# Reshaping an antibody Fv against a cytoplasmic protein

A glutamate on a loop of the target, a cytoplasmic protein, lay amid residues from an antibody's heavy chain (HC), while the light chain (LC) covered a neighboring stretch of strands and loops. All structures and outcomes described here were computed, and none was measured in a laboratory.

Target sequence: MRDNDPLVTNPELYTLIFENDRVRVLRYLDHPGDRTAPHSHPDSVMVTLSDFTRRITAGEREVEVDLPAGQARWVAAQQHAGENIGTSRTHSIFIELKEPQPAHLTTPIDTIGPTSH

Starting Fv: VH: DVQLQESGPSLVKPSQTLSLTCSVTGDSITRLRWSWIRKFPGNRLEYMGYVGRRGNTFYNPSLKSRISITRDTSKNQYYLDLNSVTTEDTATYYCANLNLDYWGQGTLVTVSA VL: DIVLTQSPATLSVTPGNSVSLSCRASQSIEDLLHWYQQKSHESPRLLIKFAYLLESGIPSRFSGSGSGTDFTLSINSVETEDFGMYFCQQQDSALPTFGGGTKLEIK

The two are predicted to dock like this:
Amino acid sequence: MRDNDPLVTNPELYTLIFENDRVRVLRYLDHPGDRTAPHSHPDSVMVTLSDFTRRITAGEREVEVDLPAGQARWVAAQQHAGENIGTSRTHSIFIELKEPQPAHLTTPIDTIGPTSH
Amino acid sequence: DVQLQESGPSLVKPSQTLSLTCSVTGDSITRLRWSWIRKFPGNRLEYMGYVGRRGNTFYNPSLKSRISITRDTSKNQYYLDLNSVTTEDTATYYCANLNLDYWGQGTLVTVSA
Amino acid sequence: DIVLTQSPATLSVTPGNSVSLSCRASQSIEDLLHWYQQKSHESPRLLIKFAYLLESGIPSRFSGSGSGTDFTLSINSVETEDFGMYFCQQQDSALPTFGGGTKLEIK
């Protein structure tokens, strides 16, 4: 595993559910005030299992994200860190894609996390 | 592999401070969060608290006025201080990581006059 | 605090037979329930995370099920090394709490 892999950098917060040749599926669980070390995700779908509020940082940029349970959201490949700034646990599933991004994207997709310009 | 070992007195008098050390080998204590748990006579387990990667702490509210968990990163050790003990604090004390999948062997501490 | 109630308190079984141990939570904890084994004079050992995920190195005769408030640890064809205490633990709240335990003993 890479040094910036979530399972290496944050073994207390990410749990491997399963992995095959096409995807790796991780569980993320934390509690109010918990913070991750910086780590990277490939292009992923995140499914929210709880309501949560997080501060997500990448370098000098940050955003606050407030999401209800039951959503599926795109997480473009990124390196970031997060903090639970809410009053309840963060519980989500990440479905990491192993296939590279297509050479030509024709549909814009909103992403979770700070964006680069 | 990560290994944890508790050390400290096996007998403490009432009203004194119970002080224990957990020595960690196989990894730096700055990488994970580290816990204290105790098991009372009769097999009841109680989570006491942790010290985190930034030195931040979390304490069981039932112990908050009496407990302190600290660490010394240069010795790769972390510590439990429990103030003002009574005979009800007699238990086997364990150190463990946050996820409770690495445990020390446990040390019995008896509080008795 | 989230209270976990384990039953039965003691379970006597002849090796080779199968058993189920119950853990009930005072409120829904979804699947955020873990199972531990503790043999005499040993530390607890994690068996199952998140109700059903078997930890590496744990024999496949162990399995877990349930969600919400009712959870079950099953041992298919109990072996002599399985005797000891079993605890459930929840991770839904910031304060982990444990069940009172079930003692598995030879009949």

Numbering runs sequentially along each chain, without an antibody numbering scheme. The glutamate was target E12, met by HC L32, R33, L98 and N99. LC L32 and F50 lay against the strand bearing target L29, CDR-L3 followed target H31, and acidic LC residues paired with target R27 and R89. Each mutant was compared with the parent sequence, meaning the best design up to that point.

## HC R33Y + LC F50E

HC R33 rested against target E12, made a backbone hydrogen bond with it, and formed salt bridges to E12 and D34. LC F50 lay across target T15, R27 and L29.

The predicted effect was strongly negative, and the parent was kept. The mutant could not be placed on the target with confidence. Tyrosine cannot supply arginine's charge, and glutamate is a poor substitute for an aromatic ring beside a leucine. Either loss might have been responsible, since neither substitution was tried alone.

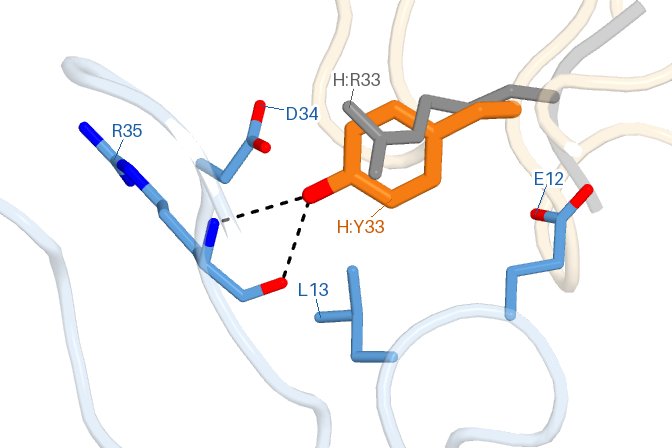
HC R33Y near target E12, L13, D34 and R35, with the old side chain gray, the new one orange and target residues blue. In every panel, a dashed line is a polar contact in that particular model; the text goes by what most predictions agree on, which may be fewer bonds.

## LC L32I

LC L32, in CDR-L1, nestled against target L29, R89 and H91.

The calculation favored isoleucine, and this mutant became the parent sequence. I32 touched the same residues, while hydrogen bonds appeared from HC R31 to the target V8 backbone and from LC K49 to target T15. Isoleucine is similarly hydrophobic but branches closer to the backbone, which may have adjusted how the Fv sat.

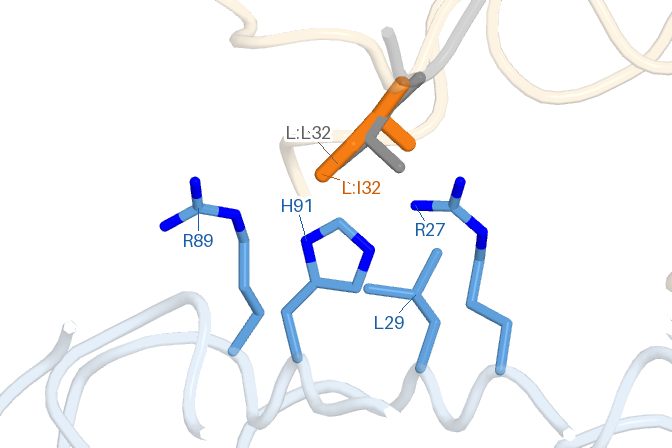
LC L32I with target R27, L29, R89 and H91.

## LC E30D

LC E30 formed a salt bridge with target R89 and a hydrogen bond with target H91.

Shortening it was expected to help, so D30 joined I32 in the parent. The salt bridge survived, but the H91 bond disappeared, as did one from HC N99 to the target P11 backbone. These contacts did not explain the gain, although a shorter acid may give up less flexibility when it pairs with arginine.

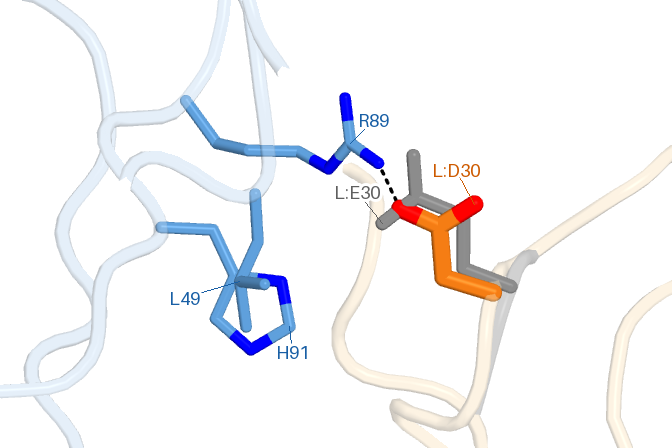
LC E30D with target L49, R89 and H91.

## LC Y52R

LC Y52, in CDR-L2, only grazed target I17 and R27.

The predicted effect was neutral, and tyrosine stayed. Arginine found no lasting partner, and hydrogen bonds from HC R53 to the target T9 backbone and from LC K49 to target T15 dropped out. The position seemed too peripheral to matter much.

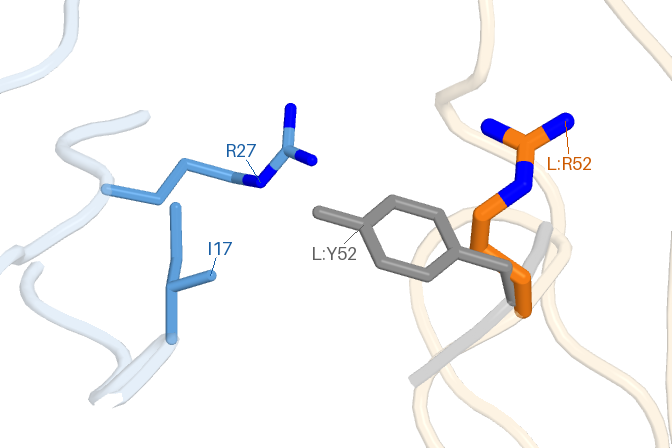
LC Y52R with target I17 and R27.

## HC R54E

HC R54, in CDR-H2, leaned on target R35, bringing like charges close together.

Reversing the charge was neither favored nor disfavored, and the parent stood. E54 made no stable contact, and HC R53 lost its bond to the target T9 backbone. Any relief from repulsion may have been offset by lost packing, and no salt bridge formed to compensate.

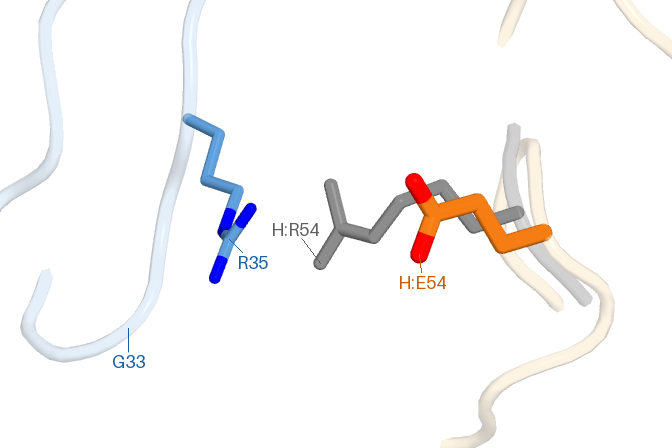
HC R54E with target G33 and R35.

## HC R53L

The neighboring HC R53 hydrogen-bonded to the backbone of target T9 and R35.

The calculation was indifferent to leucine, which was not adopted. L53 had no persistent contact with the target. The arginine's bonds were apparently worth little, as can happen when water offers a flexible side chain equally good partners.

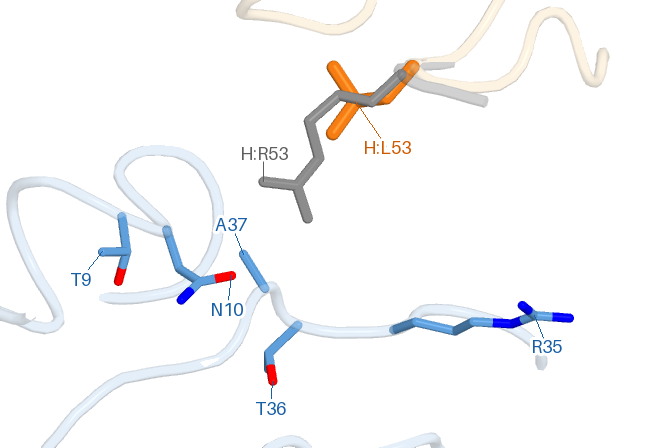
HC R53L with target T9, N10, R35, T36 and A37.

## LC S93A

LC S93, in CDR-L3, made a backbone hydrogen bond with target H31.

Alanine was expected neither to help nor to hurt, so serine remained. A93 made the same bond, suggesting that the serine hydroxyl was dispensable.

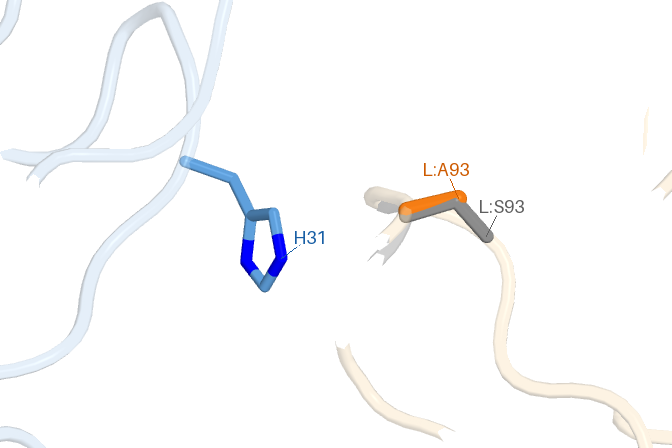
LC S93A with target H31.

## HC L98Y + LC L53M

HC L98, in CDR-H3, sat against target E12. LC L53, in CDR-L2, brushed target T15, L16 and I17.

Together they had a positive predicted effect, and both entered the parent sequence. Y98 still rested on E12, and M53 extended its light contact to target R27. Hydrogen bonds from HC N99 to the E12 backbone and from LC K49 to T15 were lost. A broader ring or a more pliable methionine might have improved the fit, but neither could be credited individually.

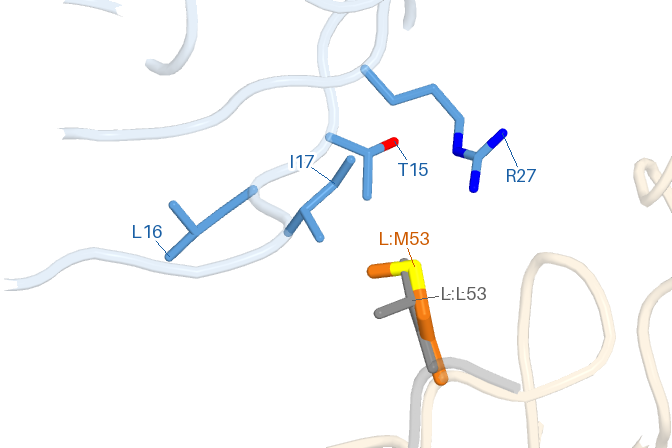
LC L53M with target T15, L16, I17 and R27.

## LC Q91D + LC D92S

Both original CDR-L3 residues made backbone hydrogen bonds with target H31. LC Q91 also pressed against target L29, while LC D92 lay along target R89 and formed a salt bridge with it.

This pair was strongly disfavored by the calculation and was discarded. D91 gained a salt bridge and a backbone hydrogen bond with R89, which S92 scarcely reached. The L29 packing and both positions' bonds to H31 were gone. Moving the acid along the loop may have pulled it out of register, at a cost the new salt bridge could not repay.

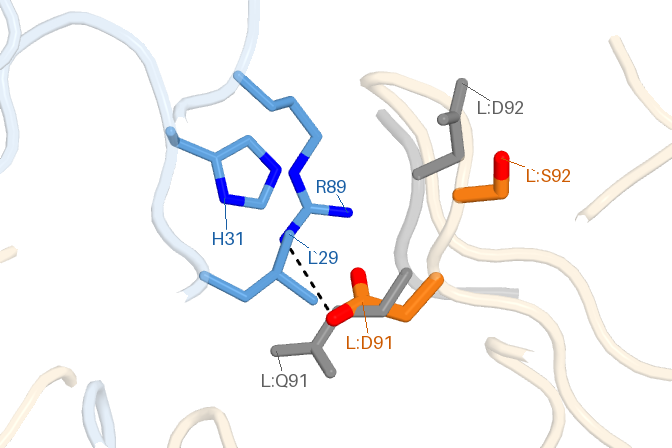
LC Q91D + LC D92S with target L29, H31 and R89.

## LC A94R

LC A94 rested against target H31.

The much larger arginine had no clear predicted effect, and the parent was unchanged. R94 kept that contact and added none, so there was probably room for its charged tip to point into solvent.

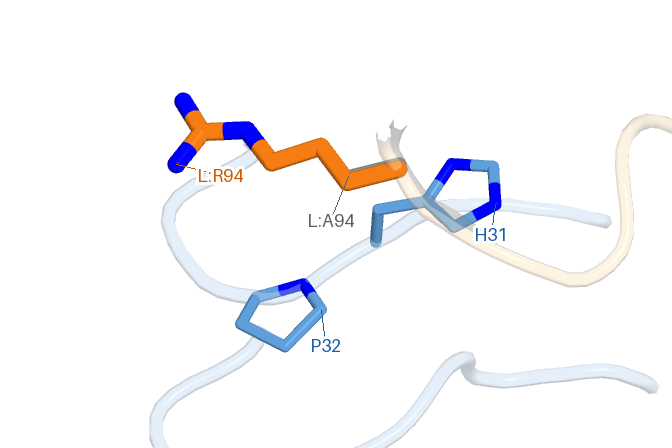
LC A94R with target H31 and P32.

## LC D92S + LC A94R

In the parent, LC D92 engaged target H31 and R89, and LC A94 touched H31.

The calculation rated this mutant level with the parent, which was retained. S92 kept the backbone bond to H31 but let go of R89, and R94 still lay against H31. LC D30 gained packing and a hydrogen bond with target H91, perhaps making up for the missing salt bridge.

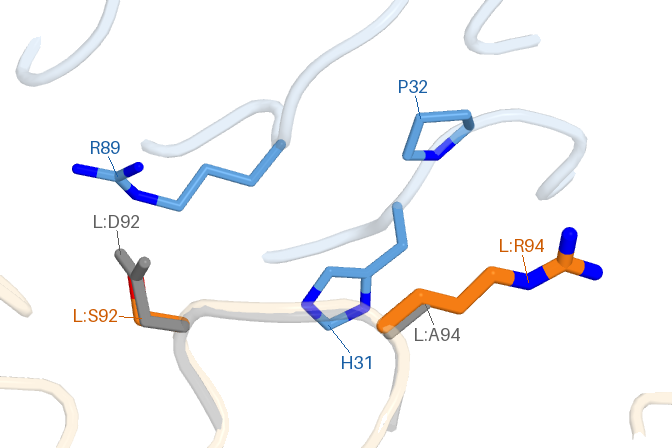
LC D92S + LC A94R with target H31, P32 and R89.

## LC D92S

On its own, this substitution removed the acid that paired with target R89, from a position also bonded to target H31.

The predicted effect was negligible, and D92 stayed. Again the H31 bond held and LC D30 picked up target H91. Since serine was tolerated here, the large penalty for Q91D + D92S probably came from Q91D, either by itself or in combination with the serine.

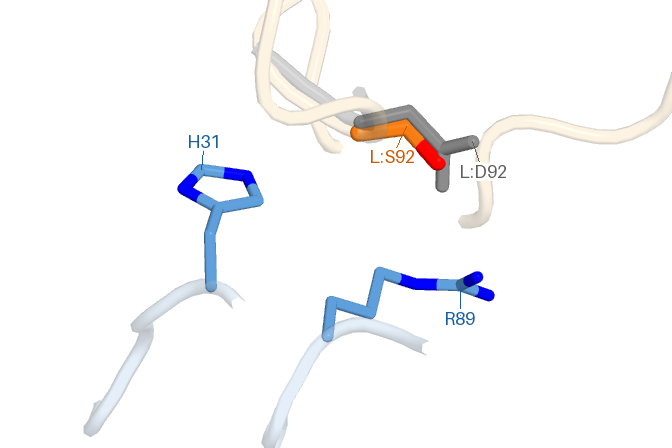
LC D92S with target H31 and R89.

## LC S93E

This mutant put an acid in place of LC S93, whose contact was the backbone bond to target H31.

No real change was predicted, and it was set aside. E93 preserved the bond. Elsewhere, HC N99 bonded to the target E12 backbone and LC I32 gained packing on target R89, while HC Y98 slipped off E12. The new charge found no partner, which may explain its lack of effect.

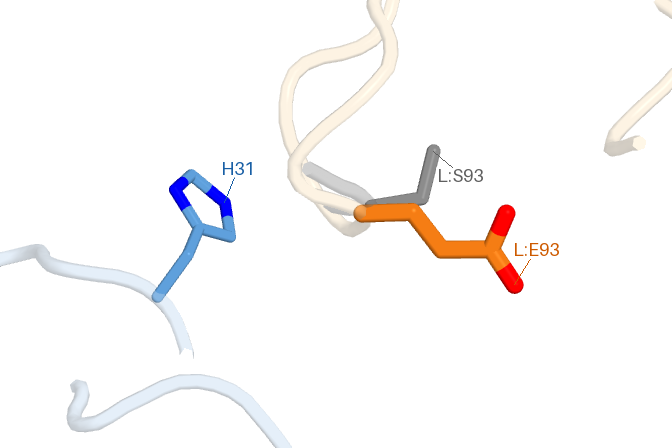
LC S93E with target H31.

## LC S93E + LC A94R

Opposite charges replaced LC S93 and A94, which met target H31 through a backbone bond and packing, respectively.

The pair was expected to make little difference and was not carried forward. Both H31 contacts persisted, and R94 added a hydrogen bond to the target P32 backbone and a salt bridge with target D34. HC N99 bonded to the target E12 backbone, but it and HC Y98 lost their packing on E12, as did HC R54 on target R35. Gains on one chain may have been cancelled by losses on the other.

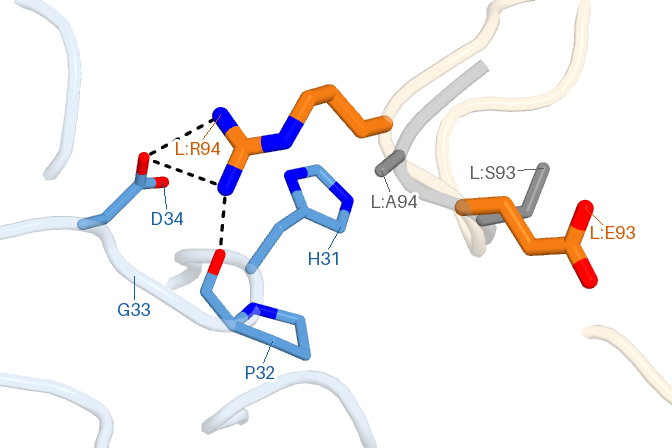
LC S93E + LC A94R with target H31, P32, G33 and D34.

## LC S93T

Threonine added a methyl group to LC S93, the serine with a backbone bond to target H31.

The calculation showed no preference, leaving the parent in place. T93 held the same bond, so the loop apparently accommodated a branched side chain.

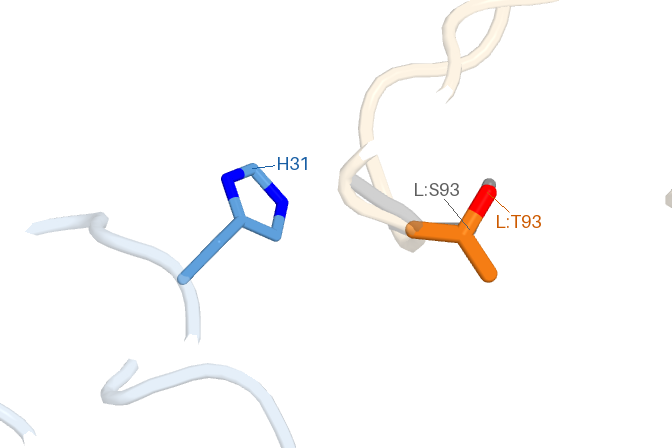
LC S93T with target H31.

## LC S93Q

Glutamine placed a longer, neutral side chain at LC S93, again beside the backbone bond to target H31.

Its predicted effect was also neutral, and serine was kept. The bond persisted, as it had with alanine, glutamate and threonine, consistent with a position that contributes through its main chain.

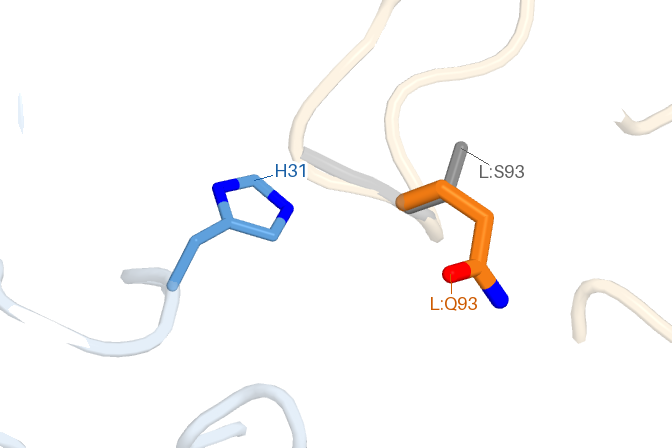
LC S93Q with target H31.

## What the predictions favor against this target

The best design combined LC L32I + LC E30D + HC L98Y + LC L53M. The calculation favored it by a large margin over the starting Fv and modelled its interface confidently.

Final Fv: VH: DVQLQESGPSLVKPSQTLSLTCSVTGDSITRLRWSWIRKFPGNRLEYMGYVGRRGNTFYNPSLKSRISITRDTSKNQYYLDLNSVTTEDTATYYCANYNLDYWGQGTLVTVSA VL: DIVLTQSPATLSVTPGNSVSLSCRASQSIDDILHWYQQKSHESPRLLIKFAYMLESGIPSRFSGSGSGTDFTLSINSVETEDFGMYFCQQQDSALPTFGGGTKLEIK

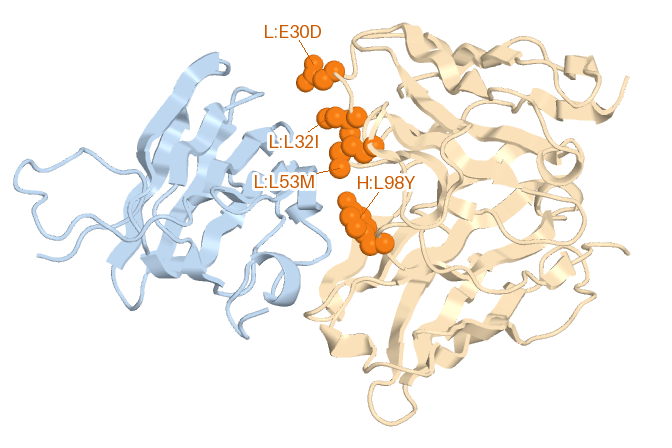
The whole final complex, with the target pale blue, the binder pale orange and side chains that differ from the start as orange spheres.

Around target E12 and D34, the predictions favor a positive charge at HC 33, with packing from HC L32, Y98 and N99. Over the strand bearing target L29, they favor isoleucine at LC 32 and keeping the aromatic LC F50. The evidence for HC R33 and LC F50 was joint, as was that for HC Y98 and LC M53.

Short acids suited the target's arginines, with LC D30 facing R89 and LC D31, which was never varied, facing R27. CDR-L3 appeared to need its backbone bonds to target H31, with the neutral LC Q91 resting on L29. The side chains at LC 52, 92, 93 and 94 and at HC 53 and 54 tolerated the replacements tried, without predicted benefit.

The changes to avoid are removing the HC 33 charge and the LC 50 ring together, and shifting the CDR-L3 acid from position 92 to 91. New salt bridges brought no predicted gain when existing packing was lost along with them.